# Redesigning a minibinder for an Erysipelothrix ATPase

The starting design is a 65-residue minibinder that lays two helices across a mostly helical surface. Its target is an ATPase, or possibly one domain of it, from an unclassified Erysipelothrix.

Target: MTPKGIESIISSLQHDAQTEFNAQIETAHQKGEERYHEMIAETQNRIKNIEKNQKEECRHVYQRNVKRYQNEAQKSIDDLKHSFVSEVLSEALNNLQTMDDAMFVELLKNVLKRENGSQKPRIIVDKSRYEAALAALGTEYQVIQDEEMSSGFILNFKDYDIDYEFSHLFQYNKESFTKLALLHLFEESL

Starting binder: MSSSSSSSIDLFISKNKPVLVSYLAAIRKRLDDDDDDDDDEEEEEEEINEFFKKEMKKAIKELGE

Folding the sequences together gives this model.
Amino acid sequence: MTPKGIESIISSLQHDAQTEFNAQIETAHQKGEERYHEMIAETQNRIKNIEKNQKEECRHVYQRNVKRYQNEAQKSIDDLKHSFVSEVLSEALNNLQTMDDAMFVELLKNVLKRENGSQKPRIIVDKSRYEAALAALGTEYQVIQDEEMSSGFILNFKDYDIDYEFSHLFQYNKESFTKLALLHLFEESL
Amino acid sequence: MSSSSSSSIDLFISKNKPVLVSYLAAIRKRLDDDDDDDDDEEEEEEEINEFFKKEMKKAIKELGE
């Protein structure tokens, strides 16, 4: 009888230990599963944020590149327009500079008529016009050539000069003539 | 020393603006008539330049009036 009483107590102690051990194992398993699901949720959020940030960055890079190409294309068009206008104005100046001698003398006489004052100027002309201007006006005016002067003339009065050098007239009016040319060739307002 | 008679220069420039506008209009008309048979670009340029010179001669005569 005593051995069976001791055996019953031992069996009860073993059962209590097994039950506690099994509860600890189940608790550890539950905590492990909770942690696993938390880690999955965290990872999914990190992936979602990474994808969102990458998509946004790609959109910004795309928009920035499109704007850059548009600006470069517009600049190239503007440079071409201004280059063409410069060529057209140079050609217009060349037409003014290559008028025949009869037309040049007529211009010079008409300007002298309008600048008529109490004194006669010295007439300074470019090298190519000297002989024509001298032949037409040399008996009435002192005609001087200037070998460094481009096409045109200068009226040298005692106290001042009047500059009709054609390149200077275009240079002085360059901004106005460029604006006119852009308007009439390309219909642009500046 | 400085010029006191800028009005004749201003008049010359004002006479040249209409000539320049007419020249630009002639160039614009040629550009708008873009013809694939424009092998005579040199001849067309000469025509436009002769038009410019004709208009300039007219403006010079008007300056004397």
């Amino acid at each position: 009888m005593t051995p069976k009483g001791i055996e019953s107590i031992i069996s009860s102690l073993q059962h209590d230990a097994q039950t506690e051990f099994n509860a600890q194992i189940e608790t550890a398993h539950q905590k492990g599963e909770e942690r696993y699901h938390e880690m999955i949720a965290e990872t999914q959020n990190r992936i979602k944020n990474i994808e969102k940030n990458q998509k946004e960055e790609c959109r910004h890079v795309y928009q920035r590149n499109v704007k850059r190409y548009q600006n470069e294309a517009q600049k190239s068009i503007d440079d071409l327009k201004h280059s063409f206008v410069s060529e057209v104005l140079s050609e217009a100046l060349n037409n003014l500079q290559t008028m025949d001698d009869a037309m040049f003398v007529e211009l010079l006489k008409n300007v002298l008529k309008r600048e008529n004052g109490s004194q006669k100027p010295r007439i300074i002309v470019d090298k190519s016009r000297y002989e024509a201007a001298l032949a037409a006006l040399g008996t009435e005016y002192q005609v001087i050539q200037d070998e460094e002067m481009s096409s045109g003339f200068i009226l040298n009065f005692k106290d001042y000069d009047i500059d009709y050098e054609f390149s200077h007239l275009f240079q002085y009016n360059k901004e106005s003539f460029t604006k006119l040319a852009l308007l009439h060739l390309f219909e642009e307002s500046l | 020393m400085s010029s006191s008679s800028s009005s004749s220069i201003d008049l010359f420039i004002s006479k040249n603006k209409p000539v320049l506008v007419s020249y630009l209009a002639a160039i614009r008309k040629r550009l708008d008539d873009d013809d694939d048979d424009d092998d005579d670009e040199e001849e067309e340029e000469e025509e436009i330049n002769e038009f410019f010179k004709k208009e300039m001669k007219k403006a010079i005569k008007e300056l004397g009036e």

The binder's first helix stretches from target Tyr164 past Phe177 to Phe84, while its second follows the target from Ala92 to Arg114. Every structure and binding outcome here is computed, and nothing is measured.

## 1. Positions 53 and 61

On the second helix, Lys53 touches target Asn95 and Lys61 touches target Glu106. Is aspartate in place of Lys53, with histidine in place of Lys61, bad news for binding?

Yes, predicted binding suffers badly, and the starting design stays. The variant has no reliably modelled position on the target, so contacts cannot explain the loss or single out either substitution.

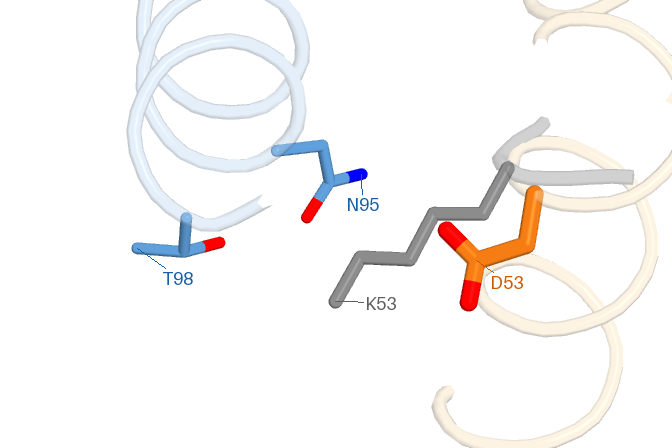
Aspartate in place of Lys53 near target Asn95 and Thr98, with the old side chain gray, the new orange and the target's residues blue. In every panel, a dashed line is a polar contact in that particular model; a bond that most other predictions lack is treated as absent in the text.

## 2. Position 9

First-helix Ile9 rests against target Ile162 and Tyr164, with a backbone hydrogen bond to the latter. Does lysine in place of Ile9 give tighter binding than the running best?

No, predicted binding is much weaker, so Ile9 stays. No dependable arrangement of the complex emerges to show why.

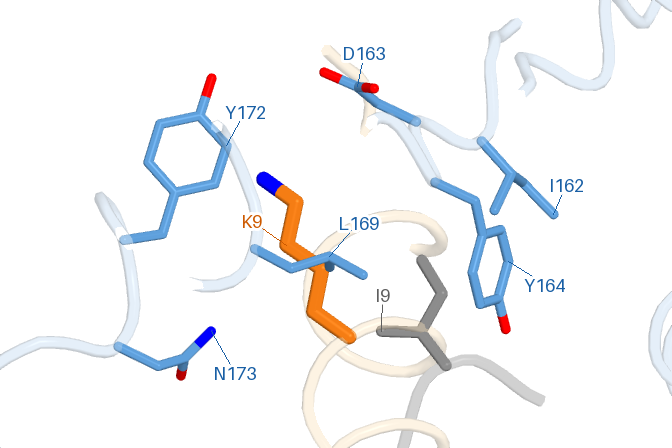
Lysine in place of Ile9, near target Ile162 and Tyr164.

## 3. Position 24

Further along that helix, Leu24 meets target Ala181, His184 and Leu185. Would you expect phenylalanine in place of Leu24 to loosen the binder's hold?

The modelled hold tightens greatly, making this the running best. Phe24 keeps those partners and also reaches target Val88, Leu89 and Leu180. The larger ring probably fills a greasy space between target helices that leucine leaves partly empty.

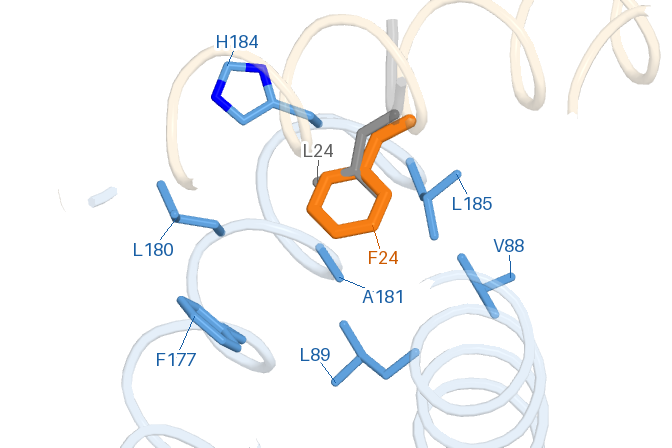
Phenylalanine in place of Leu24, among target Val88, Leu89, Leu180 and Leu185.

## 4. Position 9

With Phe24 present, Ile9 still touches target Ile162 and Tyr164. Will the target be bound less tightly with lysine in place of Ile9?

Yes, far less tightly in the prediction, so the substitution is dropped. Lys9 hydrogen-bonds to the backbone of target Asp163 but leaves Ile162, and binder Ile13 loses target Phe177. In this design, the new bond may not repay the lost packing.

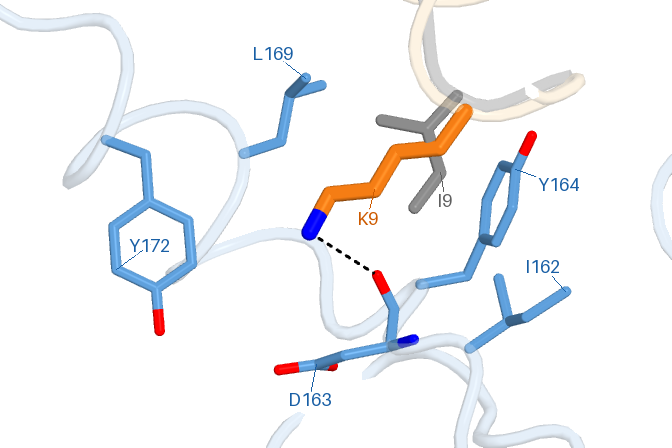
Lysine in place of Ile9, near target Ile162, Asp163 and Tyr164.

## 5. Position 21

First-helix Val21 leans on target His184. How does alanine in place of Val21 change affinity?

Predicted affinity hardly moves, and Val21 stays. Alanine touches target His184 and Leu180, suggesting that a small side chain suffices here.

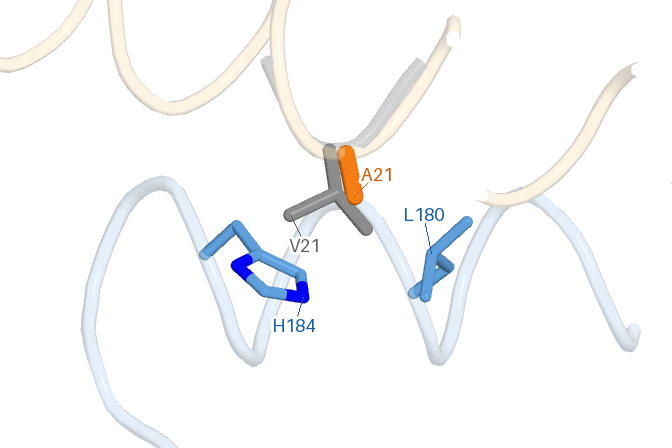
Alanine in place of Val21, beside target Leu180 and His184.

## 6. Positions 57 and 63

On the second helix, Lys57 touches target Met103, while Leu63 meets target Asn110 and Arg114. Is alanine in place of Lys57, with glutamate in place of Leu63, bad news for binding?

Yes, computed binding falls sharply, and neither is kept. Ala57 retains its contact, and Glu63 trades packing and a backbone hydrogen bond with target Arg114 for a salt bridge. Binder Ser8 also loses contacts nearby. The charge pair may be poor compensation, though either substitution could be responsible.

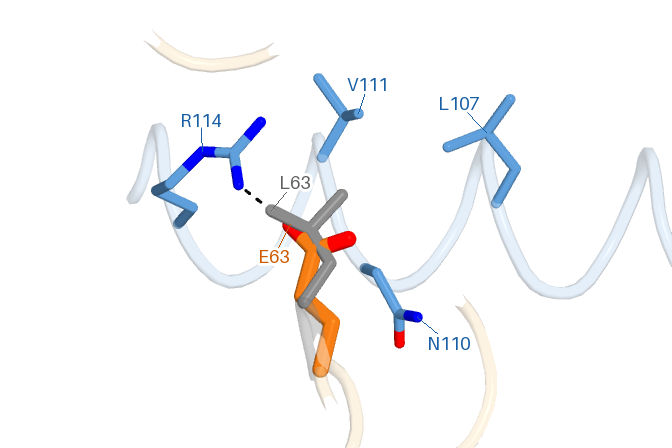
Glutamate in place of Leu63, near target Asn110 and Arg114.

## 7. Positions 16 and 56

First-helix Asn16 has no lasting partner, and second-helix Met56 touches target Leu96. Does leucine in place of Asn16, with glutamine in place of Met56, give tighter binding than the running best?

Yes, predicted binding is tighter, and both are carried forward. Leu16 reaches target Phe170, while Gln56 touches target Leu96 and Met99. Covering an aromatic ring with leucine plausibly helps, but the credit belongs to the pair.

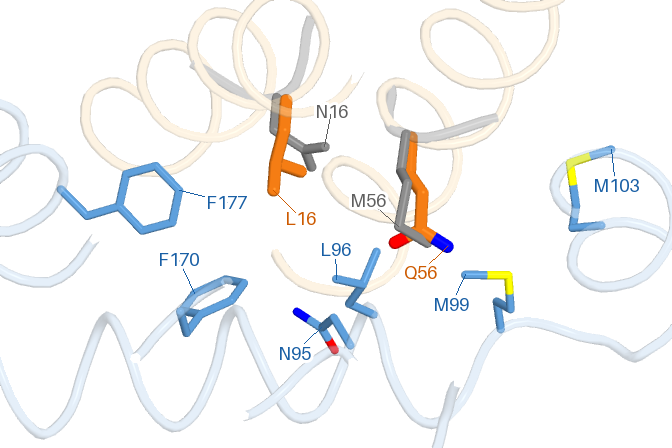
Leucine in place of Asn16 and glutamine in place of Met56, with target Leu96, Met99 and Phe170.

## 8. Positions 9 and 20

Ile9 sits against target Ile162 and Tyr164, and first-helix Leu20 against target Phe177. Would you expect leucine in place of Ile9, with asparagine in place of Leu20, to loosen the hold?

Yes, the predicted hold loosens greatly, and both are discarded. The binder cannot be placed with confidence, so it is only a guess that polar asparagine suits the target's ring poorly.

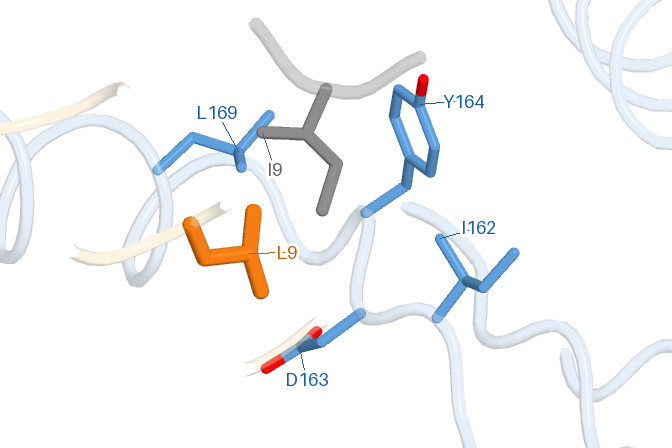
Leucine in place of Ile9, overlaid on the earlier design's pose, near target Ile162 and Tyr164.

## 9. Position 45

Second-helix Glu45 makes no consistent contact. Will the target be bound less tightly with lysine in place of Glu45?

No, modelled binding is about equal, so Glu45 remains. Lys45 forms a salt bridge with target Glu91, but binder Arg28 loses its bridge to target Glu188, perhaps cancelling any gain.

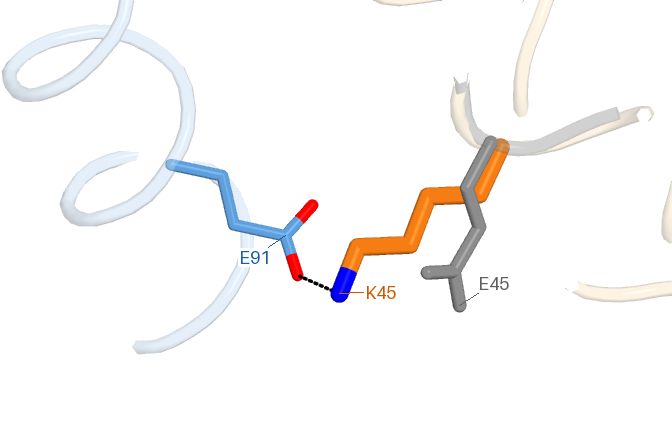
Lysine in place of Glu45, beside target Glu91.

## 10. Positions 4 and 53

Ser4, in a binder loop, grazes target Tyr160. Lys53 touches target Asn95 and hydrogen-bonds to Thr98. How does threonine in place of Ser4, with tyrosine in place of Lys53, change affinity?

Predicted affinity stays about level, and neither is adopted. Thr4 brushes target Asp161, while Tyr53 hydrogen-bonds to target Asp100 and lies against Met103. This looks like an even exchange of contacts.

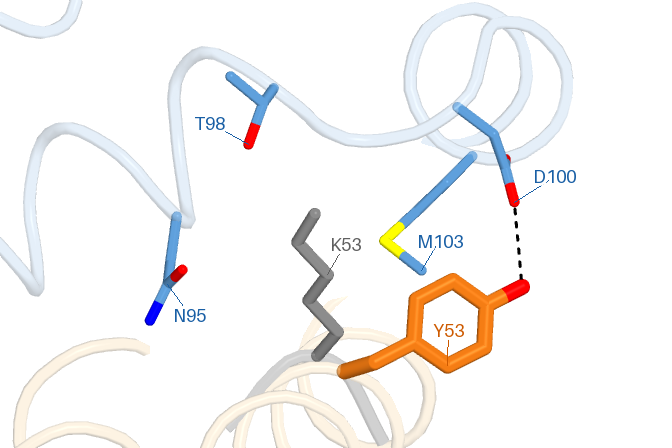
Tyrosine in place of Lys53, with target Asn95, Thr98, Asp100 and Met103.

## 11. Position 9

In the running best, which now carries Leu16 and Gln56, Ile9 still meets target Ile162 and Tyr164. Is lysine in place of Ile9 bad news here?

No, the prediction is roughly neutral, though Ile9 stays. Lys9 again bonds to the backbone of target Asp163, and now also touches target Leu169, while binder Ile13 keeps target Phe177. The cost of lysine apparently depends on the rest of the binder.

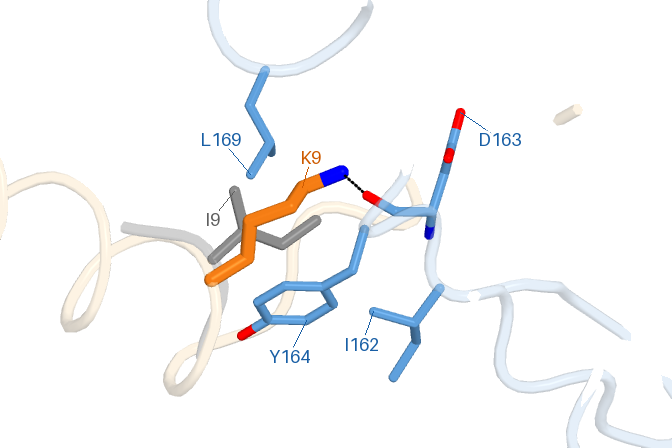
Lysine in place of Ile9, near target Asp163, Tyr164 and Leu169.

## 12. Positions 60 and 63

Second-helix Ile60 nestles among target Met99, Met103, Glu106 and Leu107, and Leu63 contacts target Asn110 and Arg114. Does valine in place of Ile60, with alanine in place of Leu63, give tighter binding?

No, computed binding is far weaker, and both are dropped. Val60 misses target Met99, Ala63 only skims its partners, and binder Ser8 and Ile9 lose backbone hydrogen bonds to target Tyr164. Together, the shorter side chains probably leave this end underfilled.

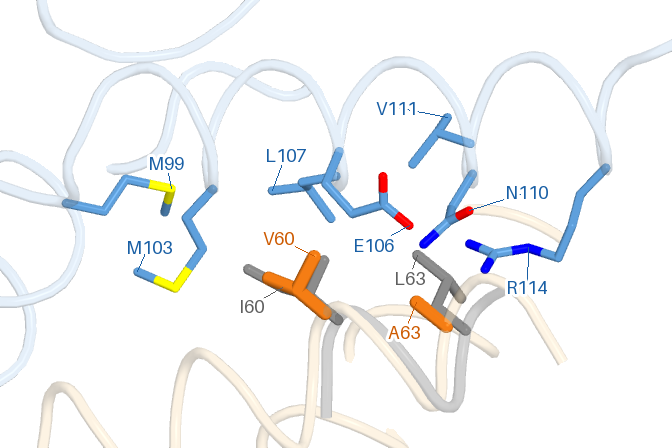
Valine in place of Ile60 and alanine in place of Leu63, with target Met99, Leu107, Asn110 and Arg114.

## 13. Positions 11 and 52

First-helix Leu11 touches target Arg114, and second-helix Phe52 covers target Ala92 and Asn95. Would you expect tryptophan in place of Leu11, with valine in place of Phe52, to loosen the hold?

Yes, the modelled hold is much looser, so neither is kept. Trp11 retains its partner, but Val52 loses target Ala92 and scarcely reaches Asn95. Binder Ser8 also loses hydrogen bonds to target Tyr164. The missing ring, the bulky tryptophan or both may be at fault.

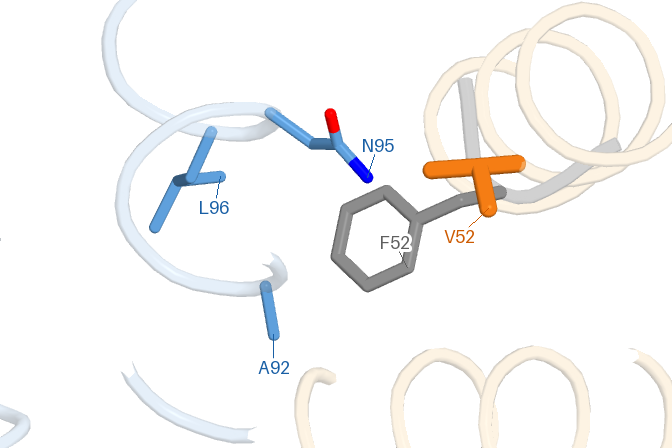
Valine in place of Phe52, near target Ala92, Asn95 and Leu96.

## 14. Position 9

Ile9 still lies against target Ile162 and Tyr164. Will the target be bound less tightly with serine in place of Ile9?

No, predicted binding is about the same, and the running best stands. Ser9 keeps only the packing against target Tyr164, suggesting that this design can spare isoleucine's bulk.

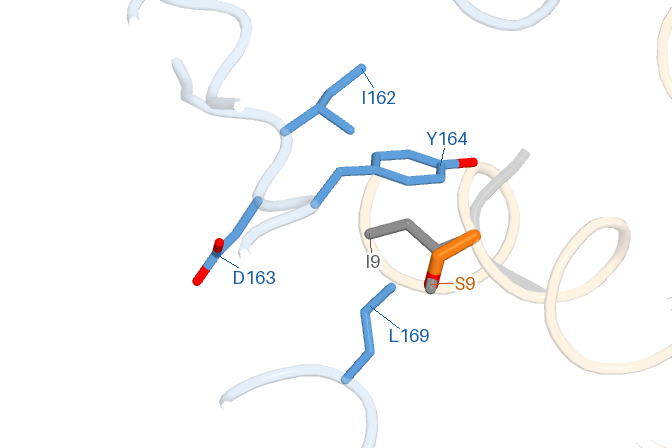
Serine in place of Ile9, near target Ile162 and Tyr164.

## 15. Position 27

First-helix Ile27 touches target Phe84, Val88 and Leu185. How does leucine in place of Ile27 change affinity?

Expected affinity is essentially unchanged, and Ile27 remains. Leu27 keeps only target Val88, while binder Leu16 gains target Phe177, which may offset the loss.

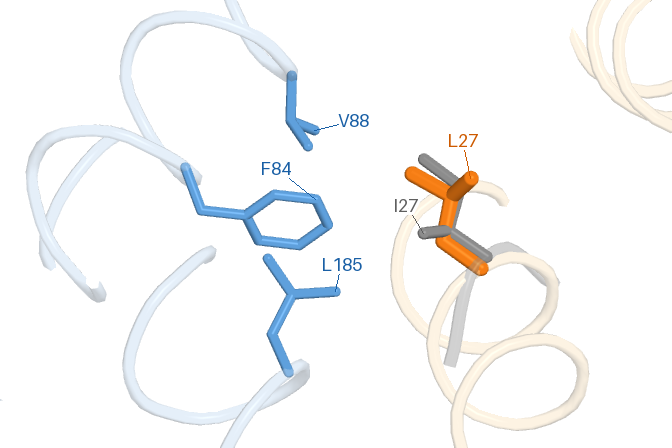
Leucine in place of Ile27, with target Phe84, Val88 and Leu185.

## 16. Positions 20 and 63

Leu20 rests on target Phe177, and Leu63 contacts target Asn110 and Arg114. Is isoleucine in place of Leu20, with phenylalanine in place of Leu63, bad news for binding?

Yes, predicted binding suffers, and both are set aside. Ile20 adds target Phe170, and Phe63 adds target Leu107 and Val111. However, binder Leu16 loses target Phe170, and binder Arg28 and Lys53 lose hydrogen bonds. The new packing may come at the expense of fit elsewhere.

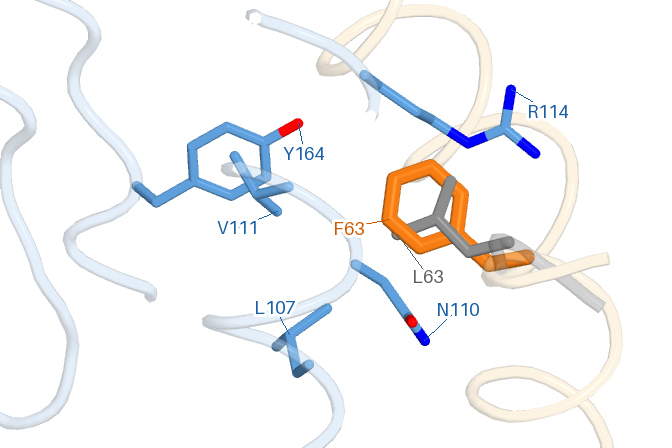
Phenylalanine in place of Leu63, among target Leu107, Asn110, Val111 and Arg114.

## What this target wants

The overall best design comes from trial 7. It carries Leu16, Phe24 and Gln56, and is predicted to bind far better than the start.

Final binder: MSSSSSSSIDLFISKLKPVLVSYFAAIRKRLDDDDDDDDDEEEEEEEINEFFKKEQKKAIKELGE

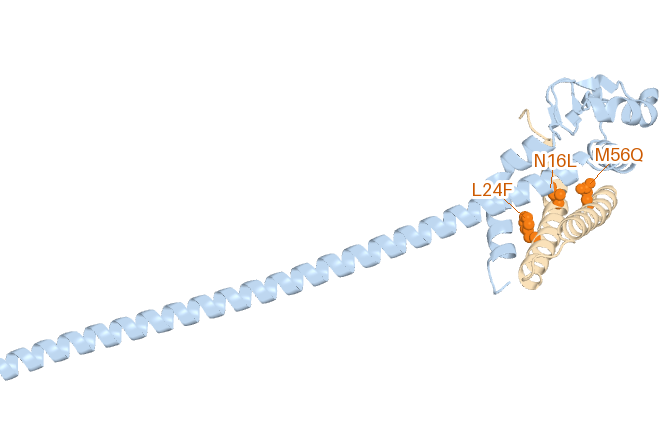
The final complex, with the target pale blue, the binder pale orange and side chains that differ from the start as orange spheres.

The predictions most clearly favor phenylalanine at binder position 24, reaching between target helices. They also favor Leu16 and Gln56 together, against target Phe170, Leu96 and Met99.

They support keeping the binder's hydrophobic Leu20, Phe52, Ile60 and Leu63, although each is changed only in paired substitutions. Every pair that replaces Leu63 lowers predicted binding, whether its replacement is small, charged or aromatic. Aspartate at 53 with histidine at 61 is also best avoided.

Alanine at binder position 21, leucine at 27 and lysine at 45 appear tolerated. Isoleucine is the safer choice at 9, where lysine is tolerated only once Leu16 and Gln56 are present. Overall, the predictions favor well-fitted hydrophobic packing, and a new salt bridge or extra bulk does not guarantee a gain.